The surface that this nanobody covered in the models was made of helices lying beside a strand and its adjoining loop, with exposed hydrophobic side chains among charged ones. It belonged to isoform 2 of AP-1 complex subunit sigma-1A, a small subunit of a clathrin adaptor. All structures and binding effects described here were predicted, and none were measured.

Target sequence: MMRFMLLFSRQGKLRLQKWYLATSDKERKKMVRELMQVVLARKPKMCSFLEWRDLKVVYKRYASLYFCCAIEGQDNELITLELIHRYVELLDKYFGSVCELDIIFNFEKAYFILDEFLMGGDVQDTSTFPFSH

Starting nanobody sequence: QVQLVESGGGLVQAGGSLRLSCAASGYTIDDYIMGWFRQAPGKEREGVAAMFGYINDALYADSVKGRFTISRDKGKNTVYLQMDSLKPEDTATYYCAALDQRGDVEQYWQWGQGTQVTVSS

Predicted starting complex, target first:
Amino acid sequence: MMRFMLLFSRQGKLRLQKWYLATSDKERKKMVRELMQVVLARKPKMCSFLEWRDLKVVYKRYASLYFCCAIEGQDNELITLELIHRYVELLDKYFGSVCELDIIFNFEKAYFILDEFLMGGDVQDTSTFPFSH
Amino acid sequence: QVQLVESGGGLVQAGGSLRLSCAASGYTIDDYIMGWFRQAPGKEREGVAAMFGYINDALYADSVKGRFTISRDKGKNTVYLQMDSLKPEDTATYYCAALDQRGDVEQYWQWGQGTQVTVSS
Repeated sequence: MMRFMLLFSRQGKLRLQKWYLATSDKERKKMVRELMQVVLARKPKMCSFLEWRDLKVVYKRYASLYFCCAIEGQDNELITLELIHRYVELLDKYFGSVCELDIIFNFEKAYFILDEFLMGGDVQDTSTFPFSH
Repeated sequence: QVQLVESGGGLVQAGGSLRLSCAASGYTIDDYIMGWFRQAPGKEREGVAAMFGYINDALYADSVKGRFTISRDKGKNTVYLQMDSLKPEDTATYYCAALDQRGDVEQYWQWGQGTQVTVSS
């Protein structure tokens, strides 16, 4: 089970967060701050996987944004990395780019694409997304 | 339920300044992304500036960067847009908007009623 997904900038500025397990606002802020620090401290060539707390973290940078997923121990890191790649492809197709401004000013669509993508387990046919029109 | 009330719009000459205000009720603005959008007649609504309450950071559209400043007053639960060096192309209806950045459920921008800004040459 994915616990949460974060999109944040190279400068450590959170742009989007999605939580799939109930978590208090105080704990979310603490976890986000800690995890961004850990991910941003890693060298560019290090692998996209790390262990953090009781979770596995899968991340990848695209342009100025880090896409970061926290998953449980039984979940597959390689599948999660593929989900990140596919989500980036959907954002790029939908907005024509993957940049902070487009995501933030169209965040309803960015969240909707993420929810449809993860609720389905994987994206089987992007042409049938309800809001992709 | 979020309610947003914009004020501070008006008529101003090119090169002038205005400060828009957005008073929020029904939530604490630190828990939301606060944004300003604008729509000129015959054009699509566009994002102008956004403020991320809990990280105290802001983003601006390229067309307004360096001229506009988004800010907040936590005590008044109010967001501002300081608009300097105004141009006729800034003429639009300006909307305050709020968005729950926690991402628990599908959310849409919650919109104010808008305030008119007209910049004459």

Residues are numbered sequentially along each chain, without an antibody numbering scheme. Substitutions always refer to the binder, and each design was built on the current lead and compared with it. The starting nanobody, which could not be placed on the target with confidence, served as the lead at the outset.

Y108H, in CDR3, ranked better than the starting sequence. The model now settled into a defined complex, in which binder H108 formed a hydrogen bond with target E108. Histidine is a compact polar partner for a carboxylate, although with no reliable pose for the tyrosine, the gain could not be pinned on that bond alone. This design became the current lead.

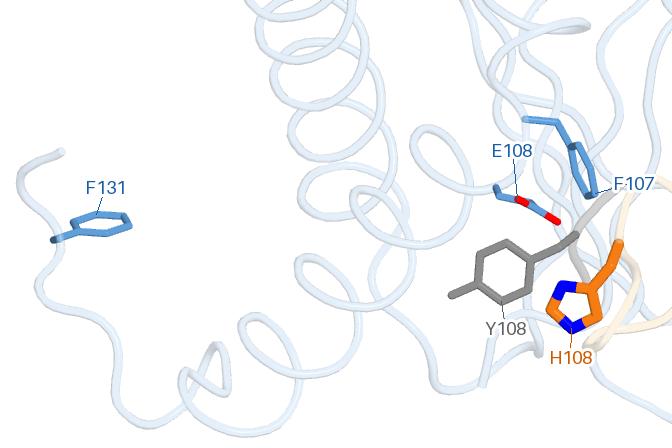
Y108H is shown near target F107, E108 and F131, with the old side chain in gray, the new one in orange and target residues in blue. Here and below, any dashes link polar atoms that lie close in one sampled model; the text counts only contacts that most of the models share.

A50W, in CDR2, underperformed badly in silico. Binder A50 had rested against target F105, and with tryptophan there the nanobody had no reliable placement. A site that suited a methyl group probably had too little room for an indole ring. Alanine stayed.

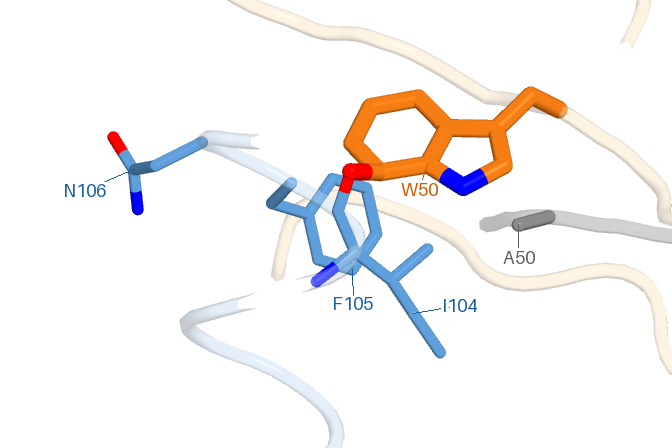
A50W is shown with target I104, F105 and N106.

D57T, also in CDR2, ranked far worse. Binder D57 had formed a salt bridge with target R15, whereas the threonine variant gave no dependable complex. Threonine is polar but shorter in reach and uncharged, so the result suggested that the arginine needed an acidic partner.

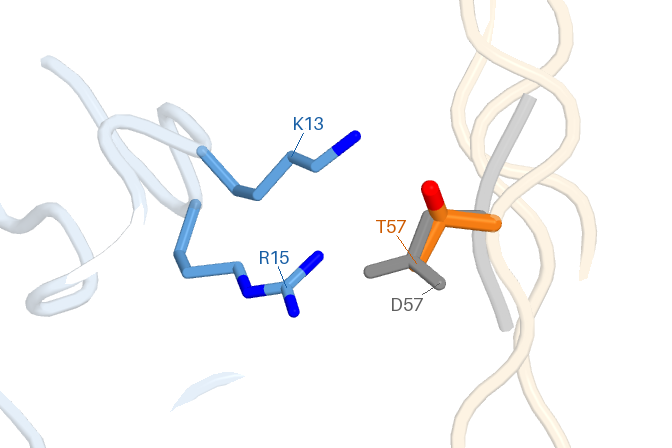
D57T is shown by target K13 and R15, with the variant laid onto the earlier design's pose.

The CDR2 pair F52V/D57P was expected to hurt binding severely. Binder F52 had lain against target R15 and I104, next to the salt bridge made by D57, and the variant could not be positioned with confidence. Valine offers less surface than phenylalanine, while proline removes the charge and constrains the backbone. Since replacing D57 alone had already been very costly, this design said little about valine itself. Neither substitution was kept.

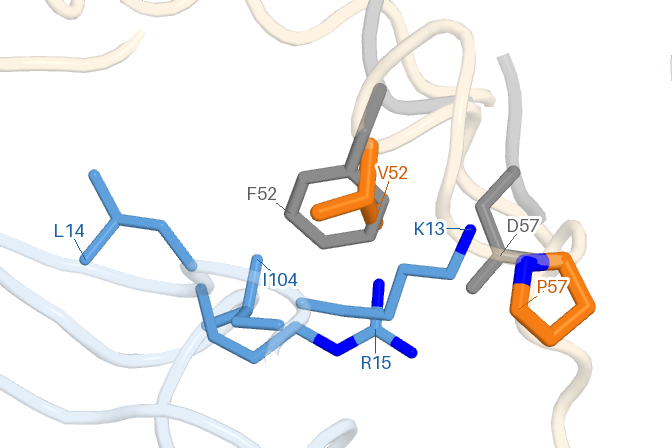
F52V/D57P is laid onto the earlier design's pose, beside target K13, L14, R15 and I104.

With Q107P in CDR3, the design outperformed the current lead in silico. The glutamine had touched target F107, and the proline reached both F107 and Y111. A nonpolar ring plausibly suited these aromatic side chains better than an amide did, and proline may also have steadied the loop. The current lead now carried Q107P/Y108H.

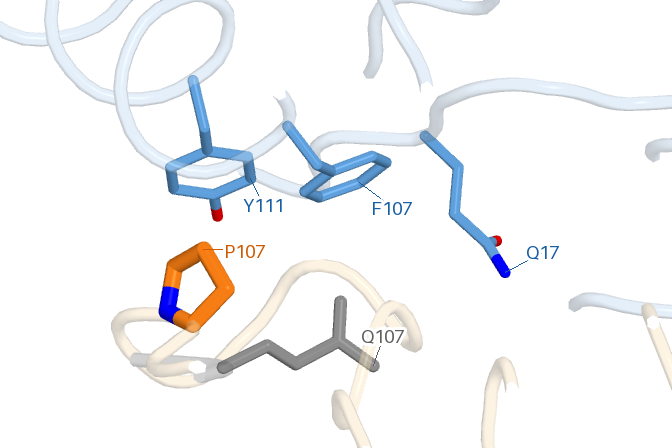
Q107P is shown among target Q17, F107 and Y111.

Y54F/D104E, spanning CDR2 and CDR3, ranked worse. Binder Y54 had leaned on target L14, and binder D104 had packed against target R28 and formed a salt bridge with it. Neither replacement held a persistent contact. Both changes were chemically conservative, one removing a hydroxyl and the other adding a methylene, yet such details can decide whether a polar group meets its partner. Their separate costs remained unknown, and both were dropped.

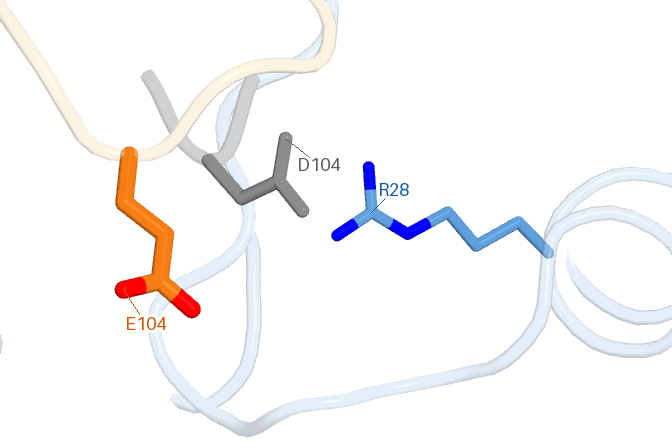
D104E is shown with target R28.

For W109H in CDR3, the prediction was a far worse ranking. Binder W109 had packed against target E108 and hydrogen-bonded to it through its own backbone. With histidine, the pose became uncertain. Any residue supplies backbone atoms, so the large indole probably mattered, either as a packing surface or as a support for the loop.

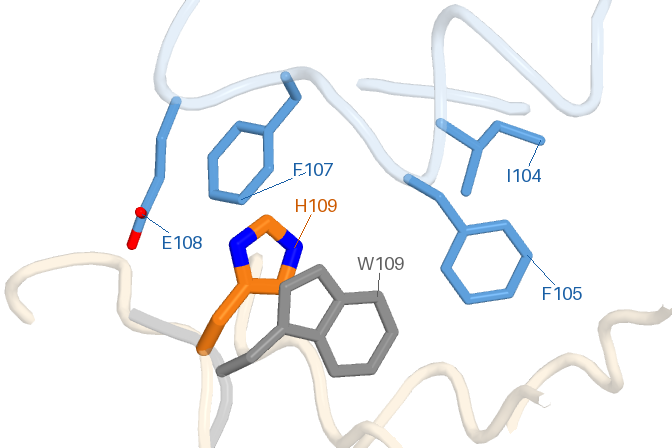
W109H is shown near target I104, F105, F107 and E108.

V105Y, in CDR3, underperformed in silico. Binder V105 had only grazed target Y111, and the larger tyrosine found no lasting contact at all. Binder Q101 gained a hydrogen bond to the backbone of target R15, but the design still fell behind. The contacts did not clearly explain the loss, and valine was retained.

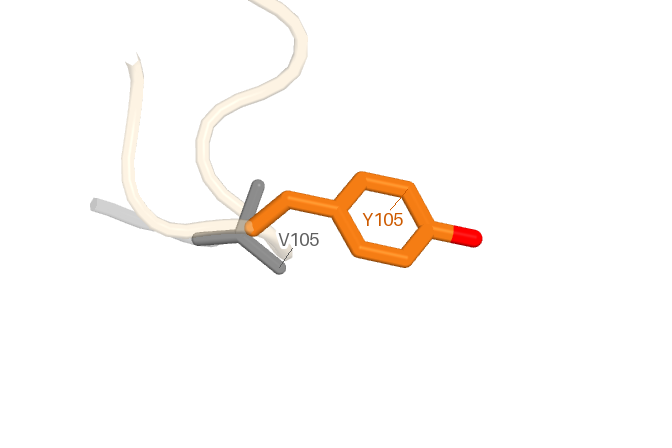
V105Y is shown with no target residue close enough to be drawn.

R102W/W109Q, both in CDR3, ranked far worse. The backbone of binder R102 had hydrogen-bonded to target R28, and W109 had engaged target E108, but the variant yielded no trustworthy pose. A second small polar replacement for W109 thus accompanied a large drop, consistent with a need for the tryptophan. The effect of R102W could not be separated from it.

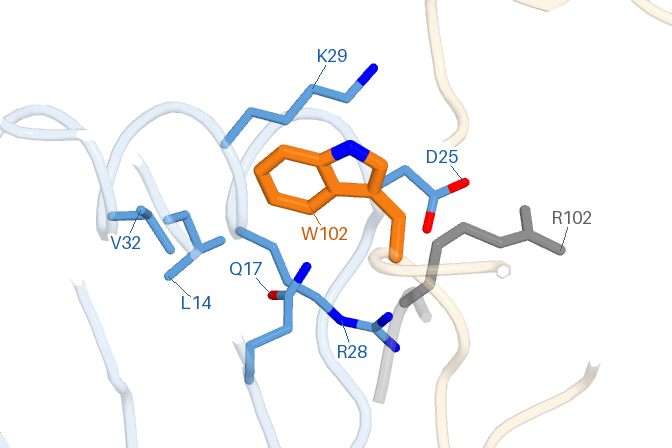
R102W is shown amid target L14, Q17, D25, R28, K29 and V32.

P107F, in CDR3, was expected to help binding. Where proline had met target F107 and Y111, phenylalanine also reached target L16, Q17, K18 and E108, bridging strand and helix. That broader packing was a likely source of the gain. Binder Y54 and the backbone of binder V105 added hydrogen bonds to the target's R15 backbone and K18, respectively. Against this, binder L99 lost its contact with target F107, and binder E106 came close to the like-charged target D115. P107F/Y108H became the current lead.

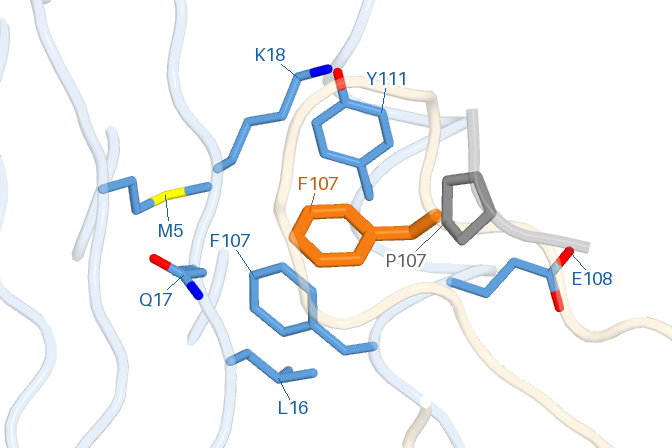
P107F is shown with target M5, L16, Q17, K18, F107, E108 and Y111.

I33L/H108R, in CDR1 and CDR3, ranked about level with the current lead. Binder position 33 remained a marginal contact, shifting from target R15 and L16 to R15 and I104. Arginine at binder position 108 gave up the hydrogen bond to target E108 and lay against target F112 instead. Elsewhere, binder I55 gained packing on target L14 and binder Q101 changed how it bonded to target Q17. Binder Y54 and R102 lost hydrogen bonds, and binder D31 approached the like-charged target D25. The histidine's bond was evidently dispensable in this combination, but with no net gain the pair was set aside.

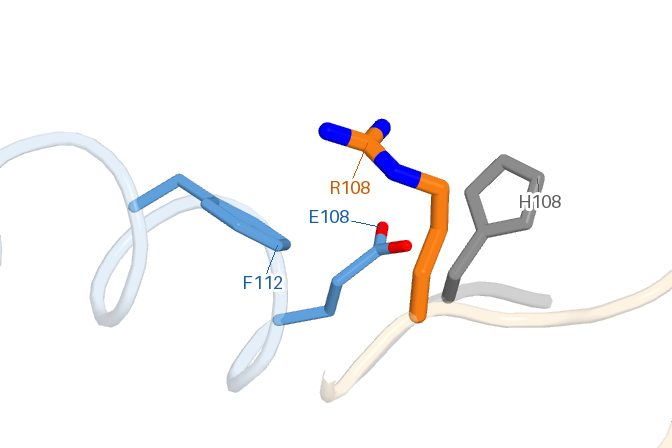
H108R is shown beside target E108 and F112.

The CDR3 pair V105E/F107P underperformed by a wide margin in silico. Binder V105 had made a backbone hydrogen bond to target K18, whereas glutamate only brushed target Y111. Proline narrowed the packing at binder position 107 to target F107 and Y111 again. Binder Y54 lost its bonds to the backbone of target L14 and R15, and binder G103 lost its backbone pairing with target W19. New packing by binder D57, L99 and Q101 did not compensate. Undoing P107F presumably explained part of the drop, and a further acid in an already acidic loop may have added to it.

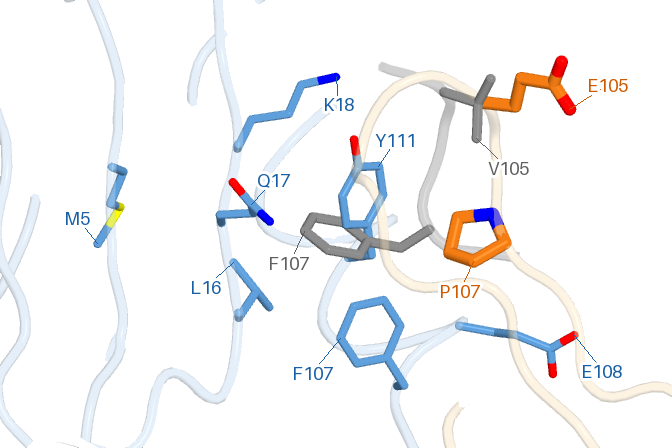
V105E/F107P is shown in the vicinity of target M5, L16, Q17, K18, F107, E108 and Y111.

F52Y, in CDR2, was expected to hurt binding greatly. Binder F52 had packed against target R15 and I104, and adding a single hydroxyl left the complex without a credible pose. The site probably had neither space nor a hydrogen-bonding partner for that group. Phenylalanine stayed.

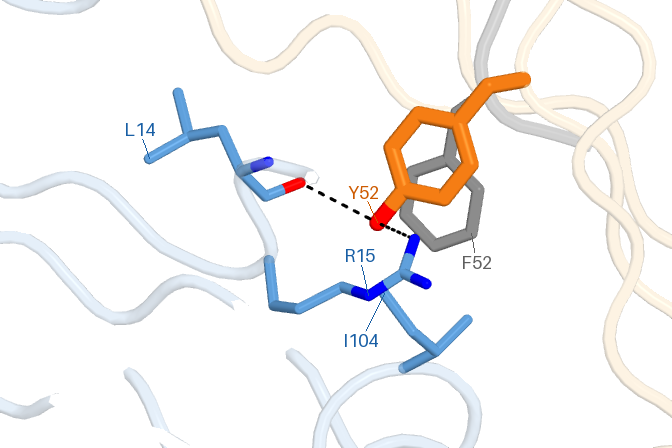
F52Y is shown with target L14, R15 and I104.

L59D, in CDR2, ranked far worse. Binder L59 had covered parts of target R15, E100 and L101, and with aspartate the placement was no longer reliable. The nearby arginine might seem to invite an acid, but the substitution removed a hydrophobic side chain and would have put negative charge next to target E100. Either could account for the loss.

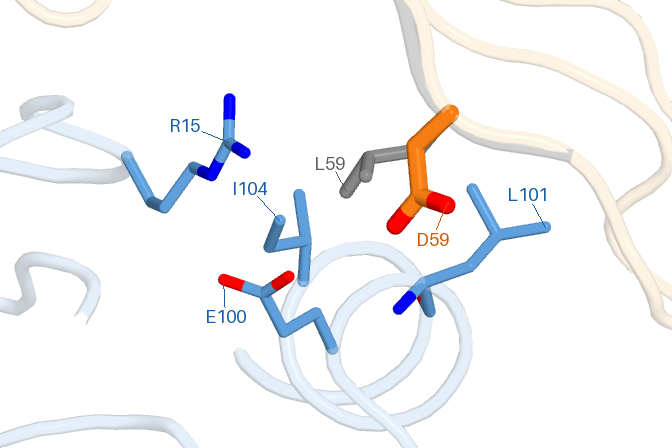
L59D is shown near target R15, E100, L101 and I104, with the variant laid onto the earlier design's pose.

L99I, in CDR3, ranked worse than the current lead, which still carried P107F/Y108H. Leucine had made slight contact with target L16, and isoleucine made equally slight contact with target E108, while binder D57 gained packing on target K13. These small shifts offered no clear explanation, and the lead was unchanged.

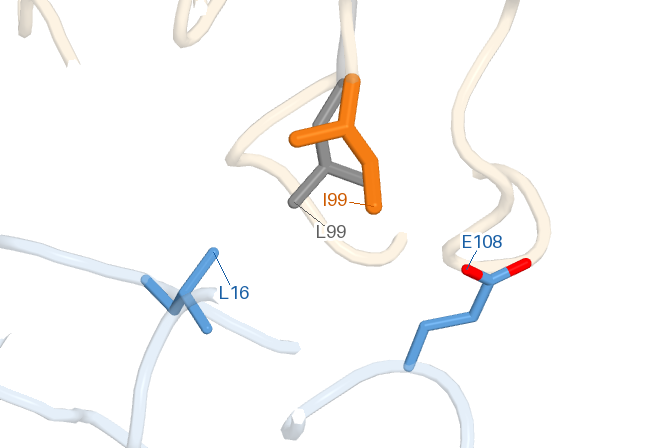
L99I is shown with target L16 and E108.

L99I/F107P, both in CDR3, outperformed the current lead in silico. In place of leucine's glancing contact with target L16, binder I99 packed against target F107 and E108. Proline kept only target F107 and Y111 from the phenylalanine's wider footprint. Binder I33 now packed on target I104 and F107, and binder D57 on target K13. The contacts of binder A50 with target F105 and binder L59 with target L101 were lost, as was the bond from binder Y54 to the target's R15 backbone.

Each substitution alone was unfavorable on this lead: isoleucine had just ranked worse, and proline alone would have restored an earlier, lower-ranked design. The benefit therefore belonged to the pair. Perhaps the smaller proline let binder I99 and I33 settle against the helix in a way that phenylalanine had prevented. This design became the current lead.

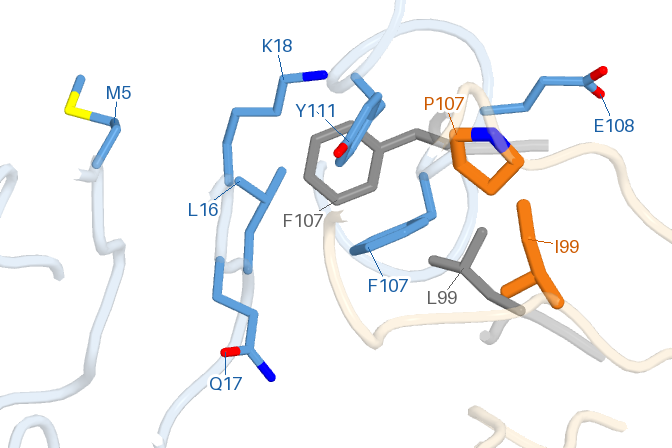
L99I/F107P is shown among target M5, L16, Q17, K18, F107, E108 and Y111.

A58T, in CDR2, left the ranking essentially unchanged. Neither alanine nor threonine made steady contact with the target, even though the neighboring binder residues D57 and L59 were both sensitive to substitution. The side chain probably pointed away from the interface, and alanine was kept.

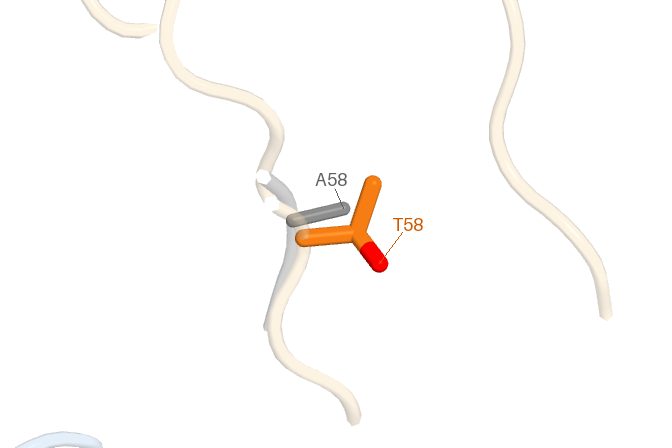
A58T is shown without target residues, as none lay close enough to be drawn.

The best design overall was L99I/Q107P/Y108H. It ranked far better than the starting nanobody and had a confidently predicted interface.

Final nanobody sequence: QVQLVESGGGLVQAGGSLRLSCAASGYTIDDYIMGWFRQAPGKEREGVAAMFGYINDALYADSVKGRFTISRDKGKNTVYLQMDSLKPEDTATYYCAAIDQRGDVEPHWQWGQGTQVTVSS

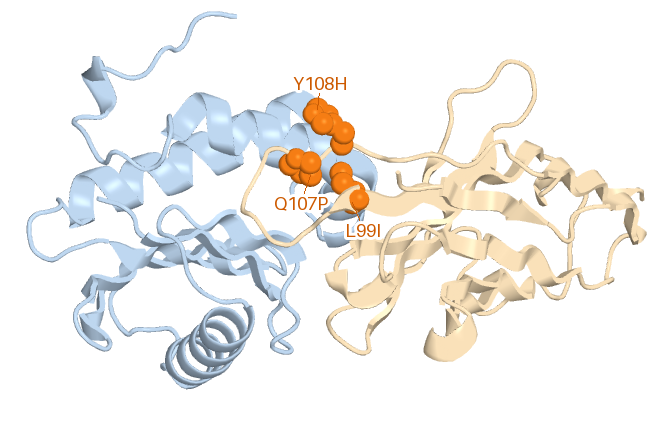
The whole final complex is shown with the target in pale blue, the binder in pale orange and the side chains that differ from the start as orange spheres.

The predictions favored nonpolar cover for the target's helical patch of I104, F105, F107 and Y111. In the final model this came from binder I33, framework F37, F52, L59, I99 and P107. Positions 99 and 107 were best chosen together: phenylalanine at 107 ranked better alongside leucine at 99, and proline alongside isoleucine.

Around that patch, the models favored aspartate at binder position 57 for target R15, and retained binder D104 opposite target R28. Target E108 was met by a hydrogen-bonding histidine at binder position 108 and a large aromatic tryptophan at 109. Binder Y54 hydrogen-bonded to the backbone of target L14, while binder Q101 and G103 fastened CDR3 to the strand at target Q17 and W19.

The predictions argued against great bulk at binder position 50, a hydroxyl on F52, loss of the charge at 57, an acid at 59 and smaller polar residues at 109. They also gave no support to replacing binder V105 with tyrosine or glutamate. Overall, they favored preserving the CDR2 contacts around target R15 while fitting CDR3 more closely to target F107, E108 and Y111.